# Mutations in a minibinder against a low molecular weight phosphatase

The target was a low molecular weight phosphatase family protein from unclassified Caldilineaceae.

Target sequence: MHSSPAAPPAVLFVCTLNYYRSRFAHLYFNHLAKGTGLRAESRGLVVDRSRMQGMSYYAGQALQVVGVDVTEGDKRDPVQLTELDIRQAGRLIALCRSEHEPVVAARFPAYWDRFEYWDVLDIDARHTNAALGRDCRRQVERLWMDLRRDIGIG

Starting binder sequence: METPEDRIAREALEEAKRLAKKYEGRLTPEIVLVIRGNISILFYKLEDSPSPQALRDIRRVKKAIS

Co-folded model of the target and the binder:
């Protein structure tokens, strides 16, 4: 009992499938937070690897627009959210309250009030892939500006 | 003539209805989110959006299962 596990993520982004929204947020946050010691990870609530592998091609394009150099490792398969992830993460952000809060409350009742909720609607709400990326970008930038103030990075 | 985008939207609608009927009386928040995810999976690979009418039809079904 003399070694600690790797440091947990400061921010955990959660969406439905861990294919577009939370992947964009995760990678863009890490891009913005480079050199600060803060990092993010991402998970999905109802991941189905038999139907979805890797990362959205269009999420990758949206990341390139904001200057992220997406690696092959970044294109890993979607990952299902676990209770261990919830216990270890600093901040927990579910990207869409109307979609995600009912499931979080039902599946993780002991932790439901630990989650912050955004309002990033999924692709089928008349968003193009580009518009979805812009919605994610806006929310991550807002979060980053708040965190910069809190940790004193000018 | 139906566009590929509207065909995929129609197929998503029919799948959502089938799942909602299969789980009638047993719709939990998790099953609702699974149904919504199945709809989203079909849309992530489209370059263009379905027609406004197709999107309204999908929204109607999503409201009915919420």

Every structure and effect on binding described here was predicted by computation, not measured.

## Helix 2 and its neighbouring segments

The first design, P29V+L46M, had a far lower predicted affinity than the starting binder, which remained the parent sequence. On helix 2, P29 had rested against target P102, V103 and A106, while loop residue L46 had hydrogen-bonded through its backbone to target N129. Proline's compact ring may have suited that nonpolar patch, but the mutant could not be placed reliably.

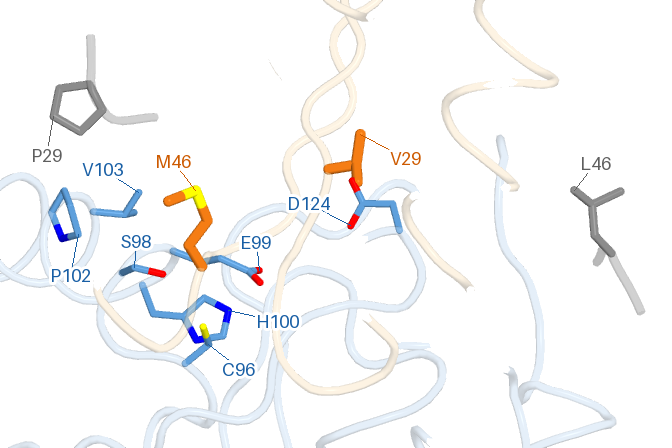
P29V+L46M laid onto the parent pose near target P102, V103 and D124, with old side chains gray, new ones orange and target residues blue. Each close-up shows one of several predicted models, with close polar atoms joined by dashes; the text counts only contacts that most of the models share.

E30M+L55G also lowered predicted affinity sharply. E30 had formed a salt bridge with target R107, and L55 on helix 3 had leaned on target R126. No dependable complex emerged, but methionine lacks the charge and glycine both removes a side chain and destabilizes helices, so either could have contributed.

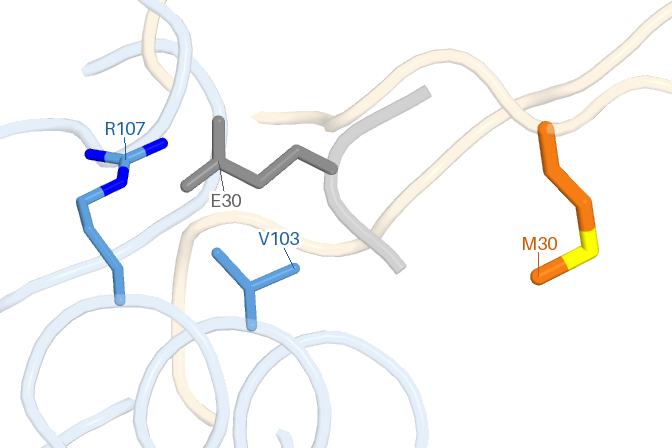
E30M laid onto the parent pose beside target V103 and R107.

With S40H+L46V, predicted affinity was far lower. The small hydroxyl of S40, on helix 2, had hydrogen-bonded to target D122. Histidine may have been too bulky there, or valine may have disturbed the loop's backbone bond to target N129; the mutant's orientation was too uncertain to tell.

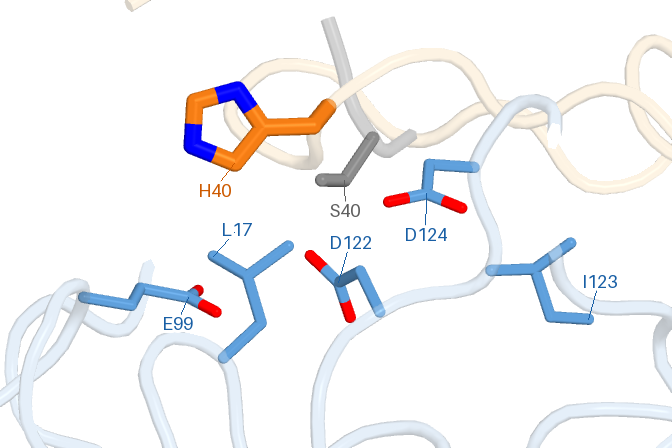
S40H near target L17, D122 and I123.

V34L+K45E left predicted affinity about the same and was not kept. On helix 2, L34 only grazed target V46, against which valine had packed, whereas E45 hydrogen-bonded to target Y19, which lysine had scarcely reached. A small loss and a small gain may have cancelled.

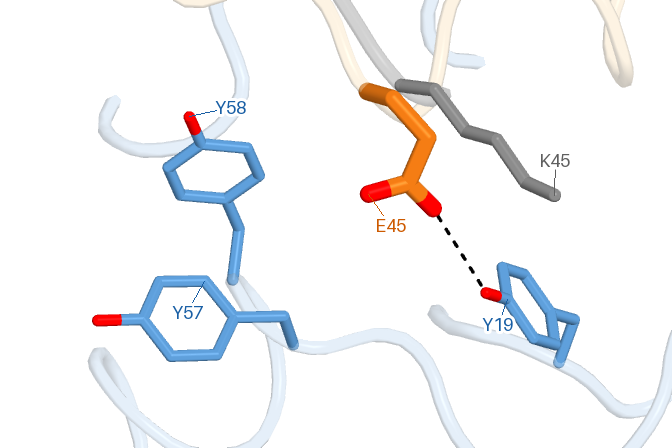
K45E beside target Y19, Y57 and Y58.

## The nonpolar contacts of helix 2

Predicted affinity fell steeply for P29Y+Y44K, and no credible binding mode was found. Binder Y44 had sat among target L17, Y19, Y20 and I123 while hydrogen-bonding to D122. Lysine could in principle pair with that aspartate but offers no aromatic surface, although the bulky replacement of binder P29 may also have mattered.

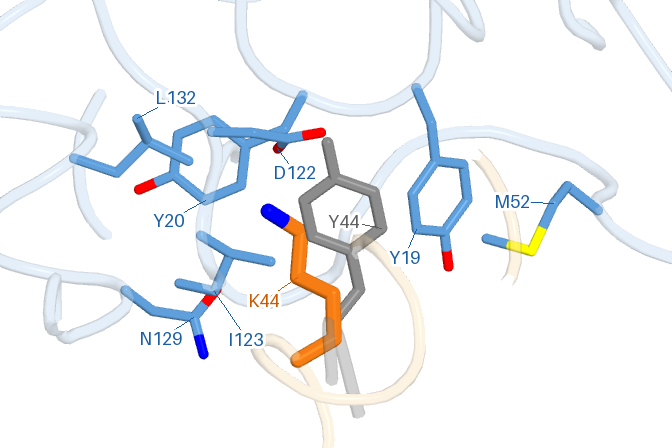
Y44K laid onto the parent pose among target Y19, Y20, D122 and I123.

Y44K+P52I likewise gave a far lower predicted affinity, with no settled placement. P52 on helix 3 had only brushed target R126. Because Y44K was common to this design and the previous one, losing the tyrosine seemed the likelier cause, though it was never tested alone.

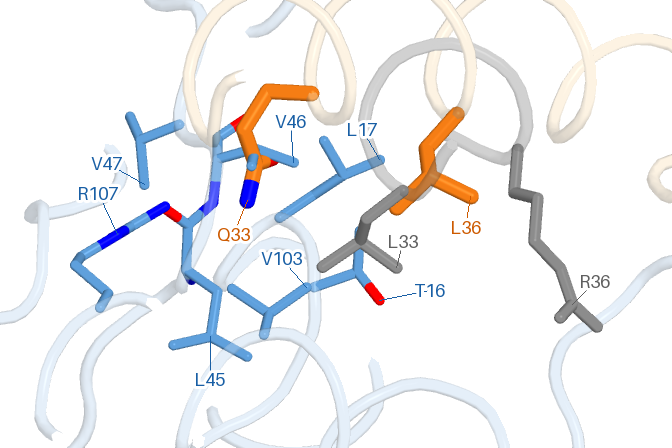
L33Q+R36L laid onto the parent pose near target T16, L45, V46 and V103.

For L33Q+R36L, predicted affinity was far lower than that of the parent sequence. Binder L33 had nestled among target T16, L45, V46, E99, H100 and V103, whereas R36 had only skimmed target S98 and E99. Polar glutamine probably suited this partly nonpolar pocket poorly, but the new contacts could not be established.

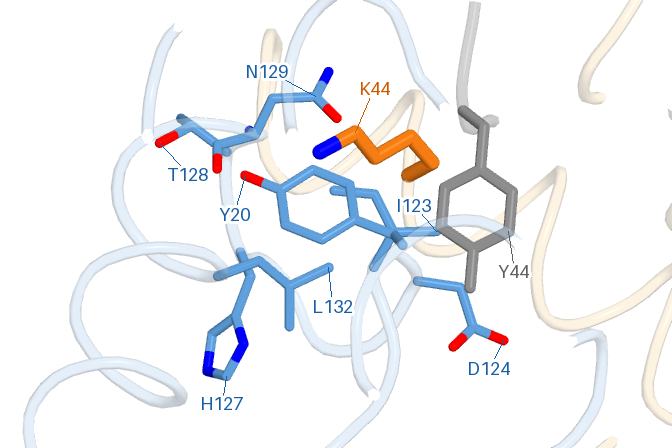
Y44K laid onto the parent pose near target Y20, I123 and N129.

L33F+V34A brought another large drop in predicted affinity, again without a trustworthy complex. Phenylalanine kept position 33 hydrophobic but may have overfilled its pocket, while alanine offered less surface than valine to target V46.

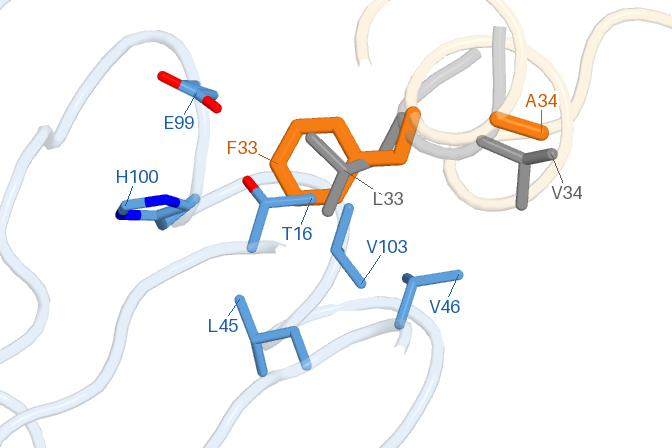
L33F+V34A among target L45, V46, H100 and V103.

## Around target D122, D124 and R126

Predicted affinity was lower with S40D+P52R. In place of serine's hydrogen bond, D40 set a negative charge beside target D122, probably causing repulsion, and R52 made no lasting contact. Binder I39, L46 and L55 also lost their respective contacts with target D124, N129 and R126.

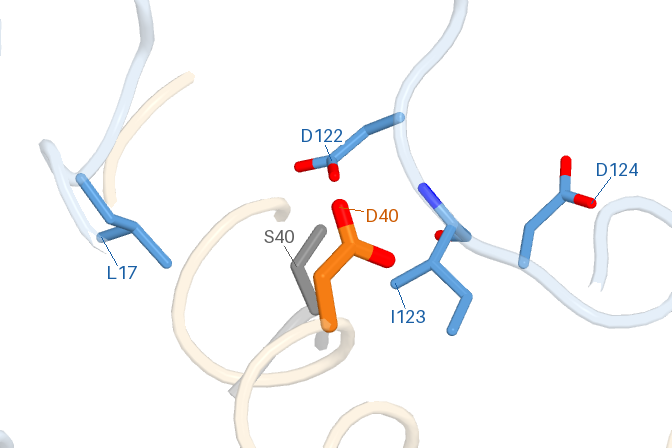
S40D beside target D122, I123 and D124.

I39H+L46R reduced predicted affinity greatly and left the binder's position unresolved. I39 on helix 2 had lain against target D124. Both mutations exchanged aliphatic side chains for polar ones, perhaps disturbing that packing or the loop's approach to target N129.

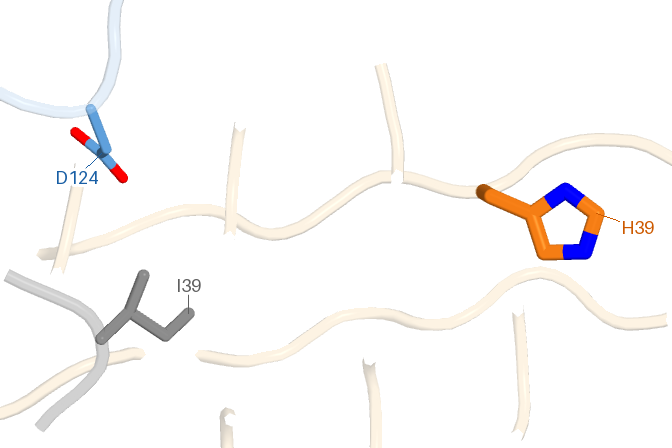
I39H laid onto the parent pose beside target D124.

K45Q+P52E raised predicted affinity and became the parent sequence. K45 had marginally contacted target Y19 and Y58, as P52 had target R126. Neither replacement touched the target consistently, and binder Y44 lost its contact with target L17, so the contacts did not explain the gain.

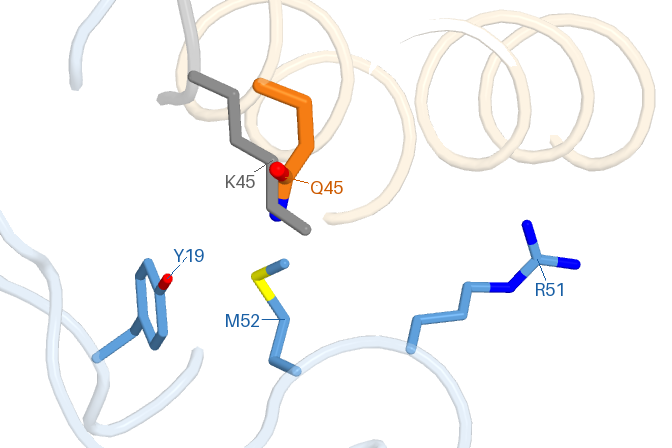
K45Q near target Y19, R51 and M52.

## Around target L17, Y19 and R51, and the periphery

Against this new parent sequence, A12E+G37I had a far lower predicted affinity. On helix 1, E12 formed a salt bridge with target R51 where alanine had made no stable contact. On helix 2, I37 pressed against target T16, L17 and V46, where glycine had just reached the first two. However, binder P29 lost target P102 and V103, and L33 lost target T16, suggesting that added bulk had wedged the helix away.

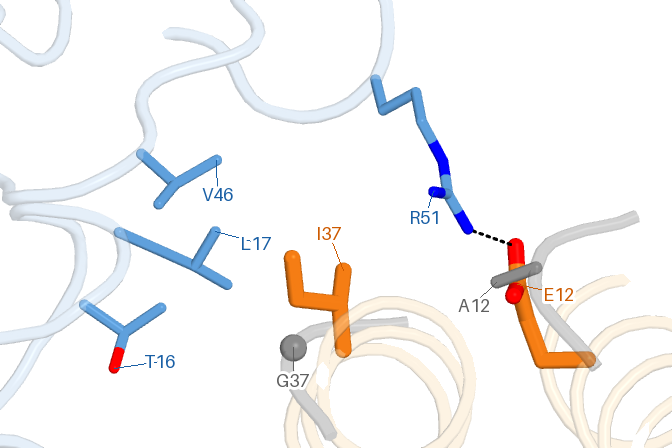
A12E+G37I with target T16, L17, V46 and R51.

S40I+I41P gave a much lower predicted affinity and no convincing bound arrangement. Isoleucine removed the hydroxyl that had bonded to target D122. Proline replaced a side chain that had packed against target L17, R51 and M52, and may also have kinked helix 2.

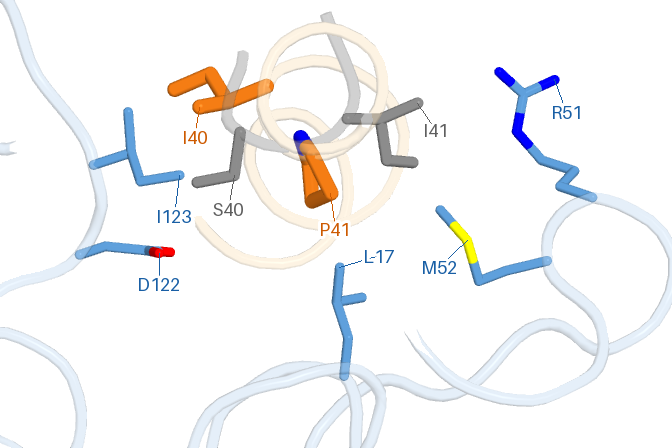
S40I+I41P near target L17, R51, M52 and D122.

Predicted affinity declined with Y44L+K62R. L44 kept contact with target Y20 and I123 and gained a backbone hydrogen bond to N129, but lost Y19 and the bond to D122. Binder L33 also parted from target H100. On helix 3, R62 formed a salt bridge with target D124, which lysine had only grazed in this parent sequence, yet that apparently did not compensate.

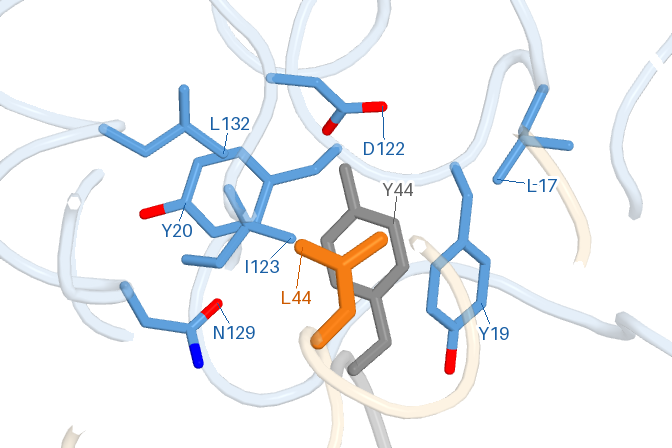
Y44L among target Y19, Y20, D122, I123 and N129.

For V34W+Y44I, predicted affinity was far lower. W34 retained target V46 and added a hydrogen bond to D48. I44 kept target Y19, Y20 and I123 but, like leucine, traded the D122 bond for a backbone bond to N129. Binder I41 lost target R51. The missing tyrosine, the bulky tryptophan or both may have been responsible.

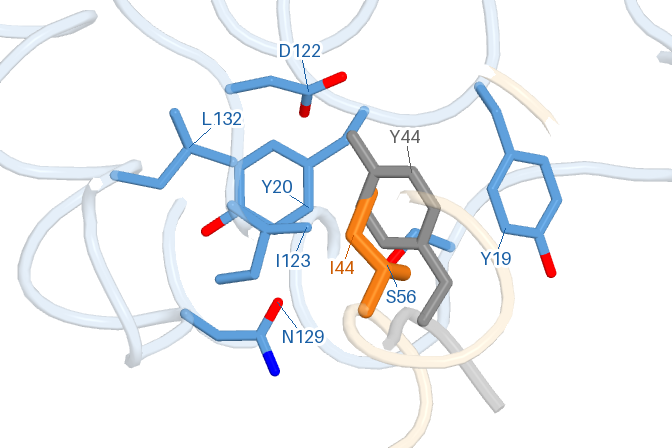
Y44I among target Y19, Y20, D122, I123 and N129.

E5N+S49E had a higher predicted affinity, and both mutations were kept. Neither position 5 on helix 1 nor position 49 in the loop contacted the target steadily, before or after. Elsewhere, binder I8 gained packing against target R51, and Y44 against target L17 and M52, suggesting an indirect adjustment of the fit.

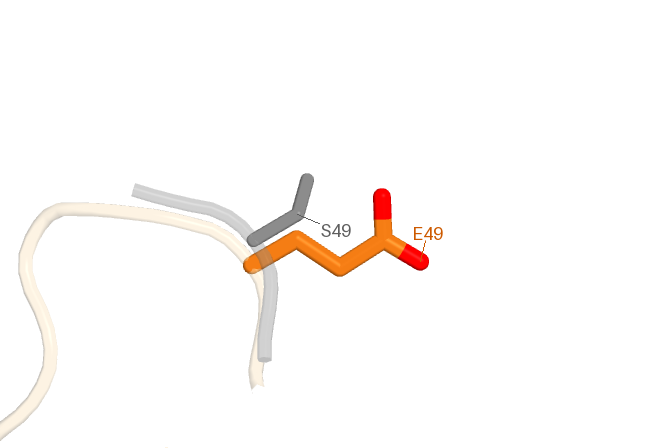
S49E, with no target residue close enough to be drawn.

## The interface as a whole

The best design carried E5N+K45Q+S49E+P52E, with a far higher predicted affinity than the starting binder and a confidently modelled interface.

Final binder sequence: METPNDRIAREALEEAKRLAKKYEGRLTPEIVLVIRGNISILFYQLEDEPSEQALRDIRRVKKAIS

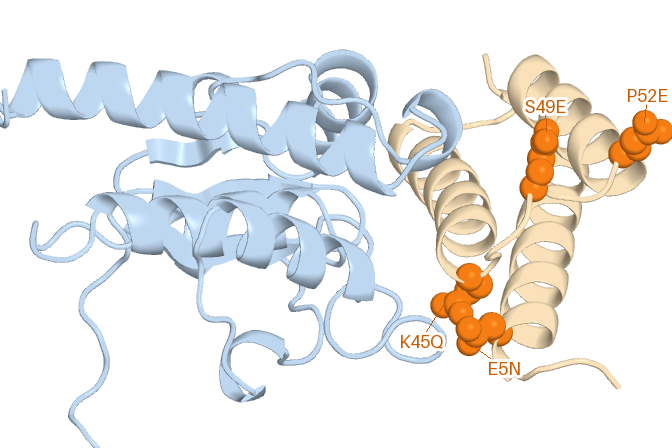
The final complex, with the target pale blue, the binder pale orange and side chains that differ from the start as orange spheres.

The predictions favored preserving the binding face of helix 2 while varying its periphery, although paired mutations left each residue's role an inference. That face offered leucine at 33 to the pocket around target V46 and V103, a small hydroxyl at 40 to target D122, and tyrosine at 44 for both aromatic packing and a hydrogen bond to the same aspartate. Binder P29, V34, I39 and I41 supplied nonpolar packing, and N38 hydrogen-bonded to target R51. Binder E30, R36 and K62 supplied charges complementary to target R107, E99 and D124, respectively.

The predictions disfavored designs with polar or aromatic residues at binder position 33, bulk at 37, an acidic or larger residue at 40, proline at 41, or lysine or aliphatic replacements for Y44.